Researcher: The target is glucosamine 6-phosphate N-acetyltransferase from a chordate.

Target sequence: MSPPSGMLLDETPLFDPSLLQDLDWSSNMVSFSPPVSPSQPGEGLVLRPLCPADLDRGYYKVLSQLTVAGDVTKEQFRASFEHMKRTGDYYVIVVEDANLGQIVATATLIIEHKFIHSCAKRGRIEEVVVSDVCRGKQLGKLLVSALTLLSKKLQCYKITLECSQKNVEFYKKFGYTASNETYMERRFFD

Starting minibinder: NSIDAYYLRQYIRAAGGGSREALYRWARRRLRRHERNARDPDFVPASSDPEEEVAVLERLLRRLRQ

This is the structural model for those sequences.
Amino acid sequence: MSPPSGMLLDETPLFDPSLLQDLDWSSNMVSFSPPVSPSQPGEGLVLRPLCPADLDRGYYKVLSQLTVAGDVTKEQFRASFEHMKRTGDYYVIVVEDANLGQIVATATLIIEHKFIHSCAKRGRIEEVVVSDVCRGKQLGKLLVSALTLLSKKLQCYKITLECSQKNVEFYKKFGYTASNETYMERRFFD
Amino acid sequence: NSIDAYYLRQYIRAAGGGSREALYRWARRRLRRHERNARDPDFVPASSDPEEEVAVLERLLRRLRQ
């Protein structure tokens, strides 16, 4: 029988943390003032992979600033985490404020495997959120820079994302260009 | 029955299921948070989910004001 709470603070990283710490940060297209990096994201802040304990550190409170997060049980969260970890194509990163013991920012890189381009990989960024309790500390730039460089390190032939028009100039700073393609969606609602 | 119905079910749960007045206040607060975030240069989602929700909230608030 499992112990109840915080699961005994399950700190199992979703992926190998050295992938973040060993990024070639000198190749970054954006500058930081003051300087920040994956190993030094700011005073009192830690950049790392998601872990199951983050459910108890306000992870969903941060996600809710983007869209509806839903009413997620610990069991649902853990099942999704274990699925993503087993698959190996999800790189969810978080910024923890160590003084608060809370997550204050997150972003996700998904790897898409293709048969074209000689069985290439493509990166996709989603769920970029900096909590309103931790603005003004360059965290959006840090997260996007880290995932962009990670996709290059993972040998993706390109990285993509969708964003609203108001954020296009932000992403262009990292070398993204607006494409002529239209994003198409179909919703399955009751 | 569409996108609006899906979001409405989520909003009713989040507002505590209460009165029309409670739902209105909750939705107004949520809309205002999205509006503040949209103006914040550190809020740079790789998504249009916030804009989609803003449109839903604006339609909902108009209906609730009747």

Modeller: All the structures and binding effects we discuss are computed, and none has been measured.

Researcher: What does Q10Y+E52V do in the first round?

Modeller: It is predicted to strengthen binding. In the binder's first helix, Gln10 rests against the target's Val68, and the broader tyrosine ring covers Gly70 as well. In the third helix, Glu52 has a salt bridge to the target's Arg187 but lies near the like-charged Glu185. Valine gives up both attraction and repulsion, only grazing Arg187. Either mutation could supply the gain, and the pair becomes the parent.

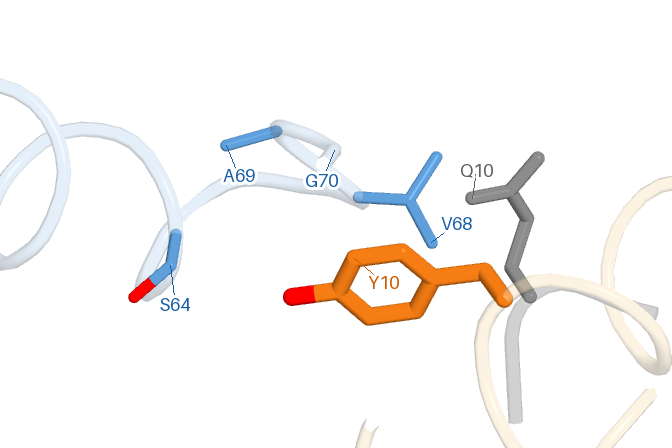
Q10Y beside the target's Val68 and Gly70, with the old side chain gray, the new one orange and target residues blue. Here and below, any dashes link polar atoms that lie close in one sampled model; the text follows the consensus of the predictions, so the two can differ.

Researcher: What about R33T+D40Q on that parent?

Modeller: The calculation strongly disfavors it. Arg33, in the second helix, lies against the target's Gln65 and pairs with Asp132, while the short threonine makes no lasting contact. Asp40, in the loop after that helix, forms a salt bridge with the target's Arg135. Glutamine still touches that arginine but has no charge to offer it. Lost reach at 33, lost charge at 40, or both could be responsible.

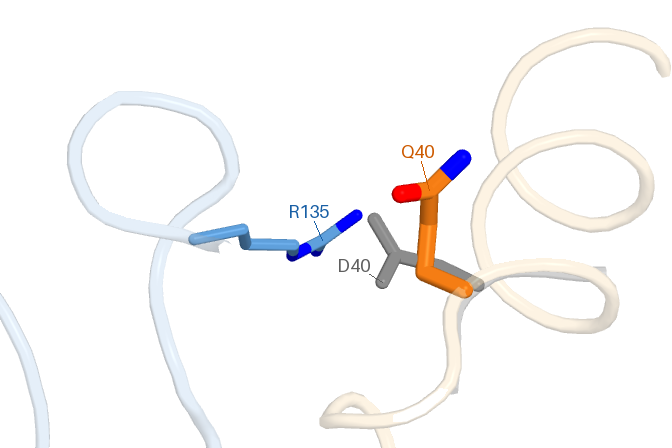
D40Q next to the target's Arg135.

Researcher: Next is D42R+E51L.

Modeller: That is predicted to weaken binding greatly, and the variant has no reliable placement on the target. In the parent, the loop's Asp42 sits against the target's Arg135 and hydrogen-bonds to the Gly136 backbone, while Glu51 in the third helix hydrogen-bonds to the target's Ser164. An arginine would bring positive charge up to Arg135, and a leucine side chain cannot hydrogen-bond. Both are plausible costs.

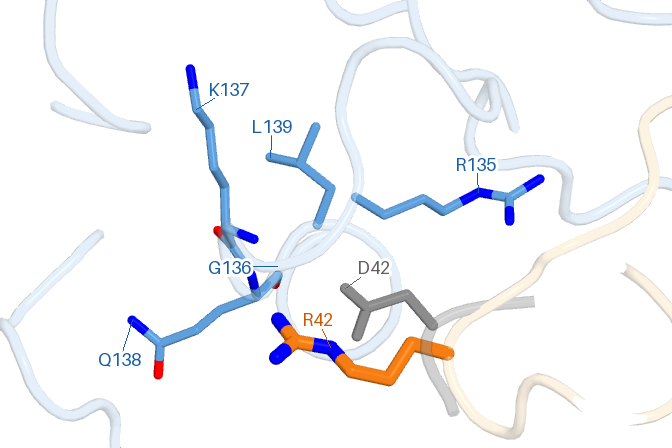
D42R laid onto the parent's pose, near the target's Arg135, Gly136 and Lys137.

Researcher: How does I3A+F43D fare?

Modeller: It is predicted to be very harmful. Ile3, in the first helix, touches the target's Arg187 and Phe189, and alanine reaches only Phe189. The loop's Phe43 lies against the target's Gln65 and Arg135. Aspartate instead makes salt bridges with Arg135 and Lys166, while the binder's Ala46 loses the target's Leu161. The new charge pairs apparently cannot repay the lost nonpolar packing.

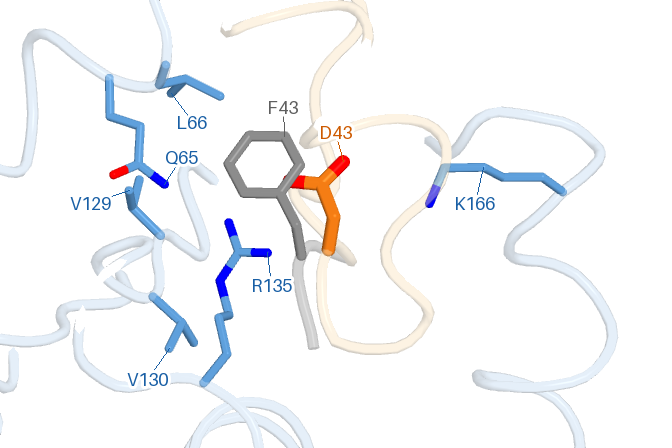
F43D among the target's Gln65, Leu66, Arg135 and Lys166.

Researcher: And A46K+V52T?

Modeller: Binding is predicted to weaken sharply, with no trustworthy pose for the variant. The parent's Ala46 tucks from the loop against Ile125 and Leu161, hydrophobic residues of the target. A long, charged lysine probably fits poorly there. Val52 only brushes the target's Arg187 and threonine is similar in size, so I suspect position 46, though this round cannot separate them.

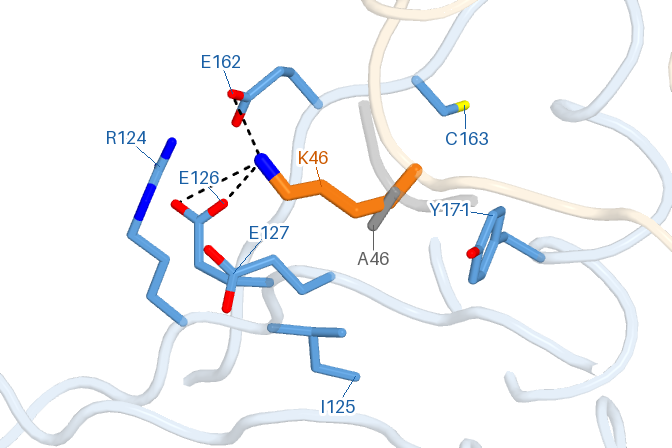
A46K near the target's Ile125, Glu162 and Tyr171.

Researcher: What happens with Y7D+R33K?

Modeller: The calculation disfavors it. Lys33 keeps the arginine's contact with the target's Gln65 and its salt bridge to Asp132. The larger change is in the first helix, where Tyr7 covers the target's Val68 but aspartate merely skims Arg187. That helix's contacts rearrange, with Ile3 letting go of the target and Tyr11 meeting Val68. Losing the ring at 7 seems the likelier cause.

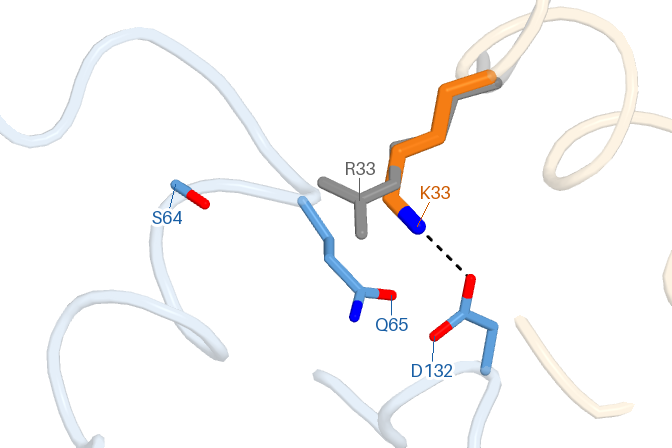
R33K with the target's Ser64, Gln65 and Asp132.

Researcher: Suppose the mutations are Y11G+F43Y.

Modeller: They are predicted to weaken binding. Tyr11 has only a glancing contact with the target's Val68, and glycine has none, besides tending to destabilize a helix like this first one. Tyr43 adds just a hydroxyl, yet the firm contact with the target's Gln65 and Arg135 becomes faint. The binder's Ser48 gains hydrogen bonds, but Ala46 and Glu51 lose contacts. A looser helix or a less well seated loop could explain the result.

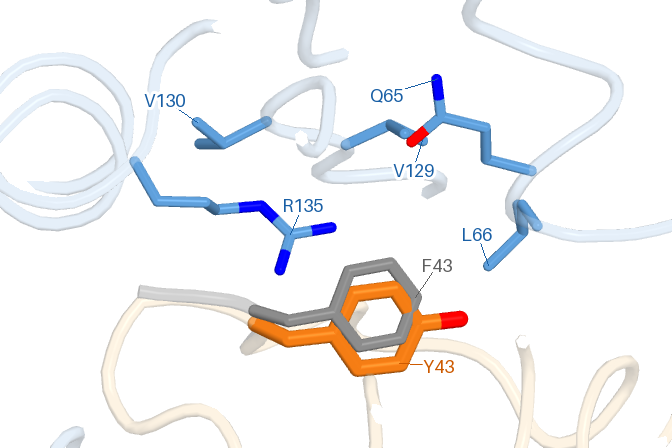
F43Y near the target's Gln65, Leu66 and Arg135.

Researcher: What is the prediction for N1V+P45W?

Modeller: The pair is predicted to be harmful. At the binder's tip, Val1 touches the target's Phe189 just as asparagine does. In the loop, Trp45 keeps proline's contact with the target's Leu66 and adds a backbone hydrogen bond to Asn167. Elsewhere, the binder's Ile3 loses Arg187 and Glu51 loses Ser164. The bulky ring may displace its neighbors, but the contacts give no clear answer.

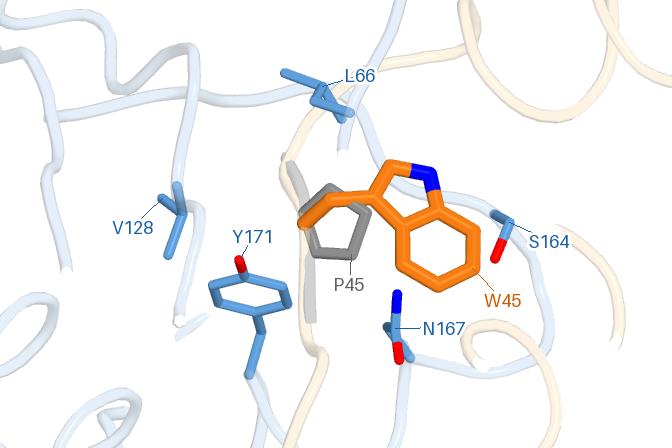
P45W among the target's Leu66, Val128, Asn167 and Tyr171.

Researcher: The next round has Y7A+E53H.

Modeller: It is heavily disfavored by the calculation, which finds no dependable pose. In the parent, both residues engage the target's Val68: Tyr7 lies against it, and Glu53 hydrogen-bonds to its backbone from the third helix. Changing both may release that target loop from two sides at once.

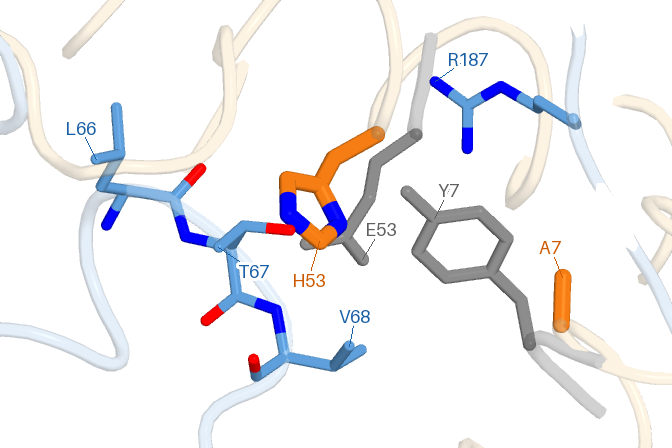
Y7A+E53H laid onto the parent's pose, beside the target's Thr67, Val68 and Arg187.

Researcher: How about Y10R+D40F?

Modeller: This is predicted to weaken binding substantially. Arg10 still meets the target's Val68 but loses the tyrosine's contact with Gly70. Phe40 lies against the target's Arg135 without the salt bridge. As with glutamine at 40, simply touching that arginine seems a poor substitute for pairing with its charge, although the lost ring at 10 may contribute too.

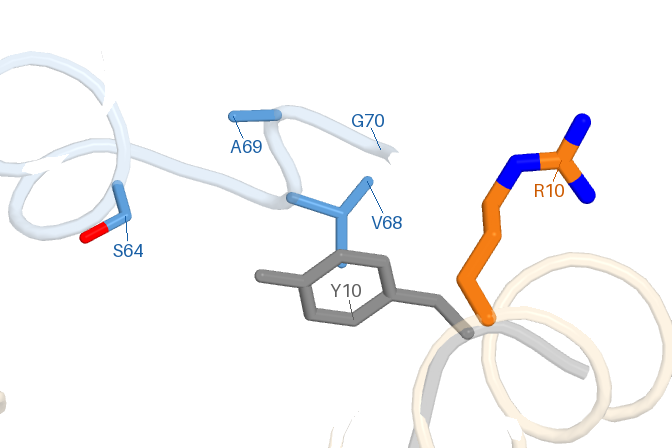
Y10R beside the target's Val68, Ala69 and Gly70.

Researcher: What comes of R33M+D49E?

Modeller: The calculation favors it, and it becomes the new parent. Met33 keeps the contact with the target's Gln65 and drops the salt bridge to Asp132, so that bridge looks dispensable. At the start of the third helix, Asp49 simply touches the target's Thr67. Glutamate, one carbon longer, also hydrogen-bonds to it and forms a salt bridge with Arg187. The binder's Tyr7 gains a hydrogen bond to Arg187 too, and the Ala46 backbone gains one to the target's Tyr171. The longer acid is an appealing explanation, but methionine may share the credit.

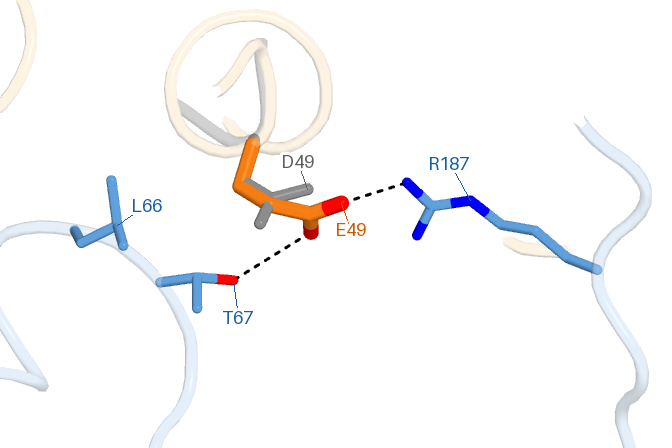
D49E with the target's Leu66, Thr67 and Arg187.

Researcher: With that parent, what does S48L+P50D do?

Modeller: It is predicted to be helpful. Ser48, at the end of the loop, has no persistent target contact, whereas leucine nestles against the target's Cys163, Ser164 and Tyr183. Asp50 touches the target's Leu66 as proline does, and aspartate generally suits a helix's first turn. The binder's Glu49 and Glu51 lose their hydrogen bonds to Thr67 and Ser164, but the newly covered surface may outweigh that. Both mutations are carried forward.

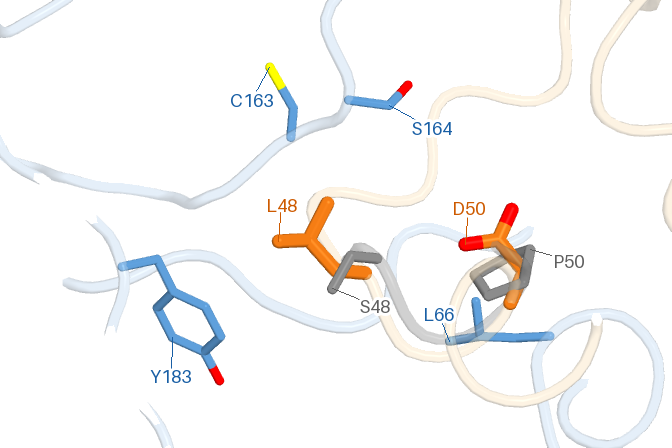
S48L+P50D with the target's Leu66, Cys163, Ser164 and Tyr183.

Researcher: Now Y7F+R13E, both in the first helix.

Modeller: Together they are predicted to weaken binding. Phe7 still covers the target's Val68 but lacks the hydroxyl that hydrogen-bonds to Arg187. Arg13 forms a salt bridge with the target's Asp71, and glutamate turns that into a meeting of like charges. Either loss could account for the outcome, and the parent stays.

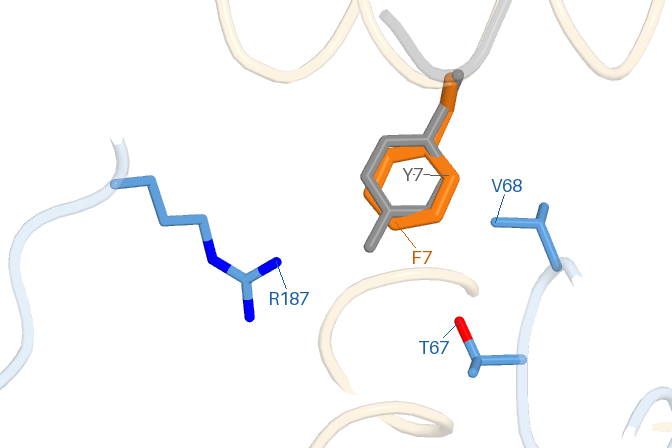
Y7F near the target's Thr67, Val68 and Arg187.

Researcher: And E51F+E53H in the third helix?

Modeller: That is disfavored by the calculation. In this parent, Glu51 only grazes the target's Ser164, and phenylalanine finds no stable partner. Glu53 lightly touches the target's Leu66, Thr67 and Val68, while histidine settles against Thr67 and hydrogen-bonds to it. The contacts don't explain the decline. An exposed hydrophobic ring, or the removal of acids that suit the start of a helix, might.

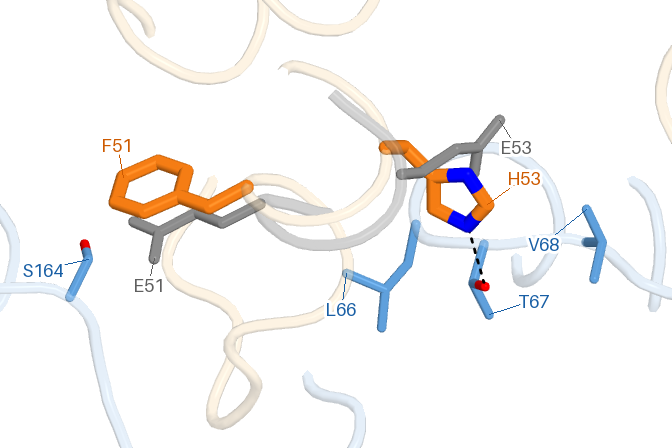
E51F+E53H near the target's Thr67, Val68 and Ser164.

Researcher: What follows from D40Y+A46L?

Modeller: It is predicted to be severely harmful, leaving the binder's position uncertain. Tyr40 cannot keep the salt bridge to the target's Arg135. The parent's Ala46 sits against the target's Ile125, with its backbone hydrogen-bonded to Tyr171. Leucine is hydrophobic enough for that setting but may be too large. Both positions have appeared in strongly disfavored pairs before, so neither can be singled out.

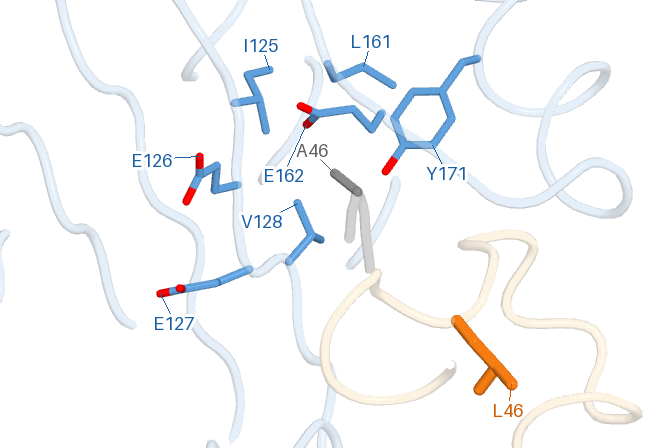
A46L laid onto the parent's pose, among the target's Ile125, Leu161 and Tyr171.

Researcher: How does I3Q+E58R compare?

Modeller: It is predicted to be harmless, with no clear gain, so the parent is kept. Gln3 touches the target's Phe189 as isoleucine does, which suggests that this contact need not be strictly hydrophobic. Position 58, farther along the third helix, has no regular contact with the target under either charge.

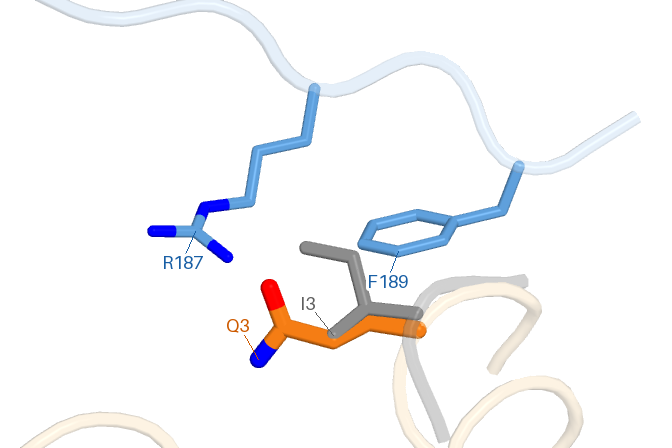
I3Q beside the target's Arg187 and Phe189.

Researcher: What about F43M+A46Y in the loop?

Modeller: The calculation disfavors it by a wide margin. Met43 keeps the target's Arg135 and meets Val129, but loses Leu66 and a backbone hydrogen bond to Lys166. Tyr46 leaves the target's Ile125 for a site lined by Val128, Gly140, Val144, Phe170 and Tyr171. The loop shifts, with the binder's Val44 losing Tyr171 and Pro45 losing Leu66. Probably the ring cannot fit where alanine sits, and its new contacts do not compensate for the displaced loop.

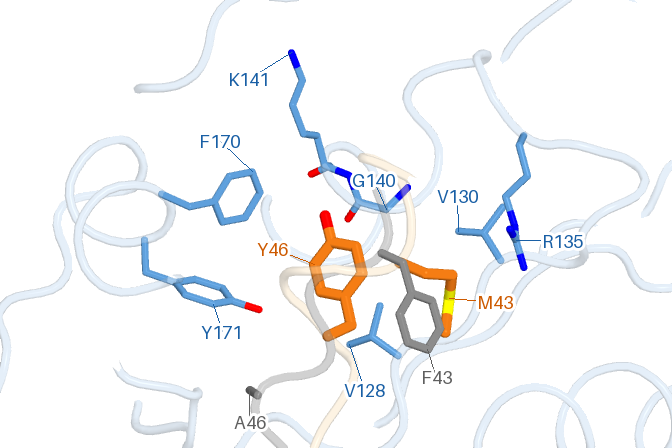
F43M+A46Y with the parent laid onto the new pose, near the target's Val128, Arg135, Phe170 and Tyr171.

Researcher: And A5S+P45A?

Modeller: Binding is predicted to stay about the same, and the parent is unchanged. Neither residue at position 5, in the first helix, holds a contact with the target. Ala45 loses proline's contact with the target's Leu66 but preserves the backbone hydrogen bonds to Glu127 and Val128. The backbone therefore seems to matter more here than the proline ring.

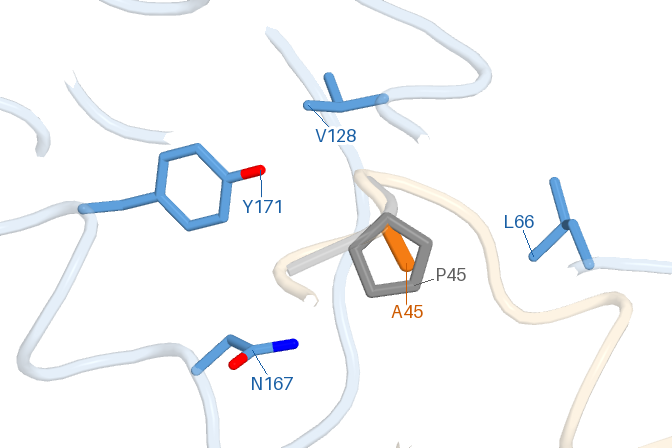
P45A near the target's Leu66, Val128 and Tyr171.

Researcher: Which design is best overall?

Modeller: The one carrying Q10Y+R33M+S48L+D49E+P50D+E52V. It is predicted to bind much more strongly than the starting design, and its interface is modelled with confidence.

Final sequence: NSIDAYYLRYYIRAAGGGSREALYRWARRRLRMHERNARDPDFVPASLEDEVEVAVLERLLRRLRQ

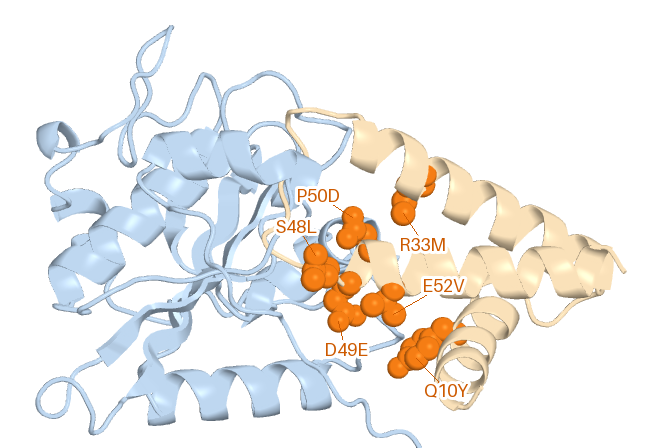
The final complex, with the target pale blue, the binder pale orange and side chains that differ from the start as orange spheres.

Researcher: What does this target want from a binder?

Modeller: The mutations came in pairs, so preferences at single positions are inferences. The predictions favor a closely fitted binder loop from 40 to 48. It has aspartates at 40 and 42 beside the target's Arg135, phenylalanine at 43 against Leu66 and Arg135, a small alanine at 46 against Ile125, and leucine at 48 against Cys163 and Tyr183. Val44, never varied, meets the target's Phe170 and Tyr171, and the backbone from 43 to 47 supplies hydrogen bonds.

Around that loop, they favor binder tyrosines at 7 and 10 over the target's Val68, arginine at 13 facing Asp71, a side chain at 33 long enough to reach Gln65, and glutamate at 49 reaching Arg187. The unvaried Tyr6 and Arg30 also sit at the interface. Binder positions 3, 5 and 58 look tolerant, and 45 accepts alanine.

The predictions argue against enlarging 46, putting a bulky ring at 45, replacing Phe43, removing the acids near the target's Arg135, or setting like charges face to face. Extra contacts are not favored when they come at the cost of the loop's fit.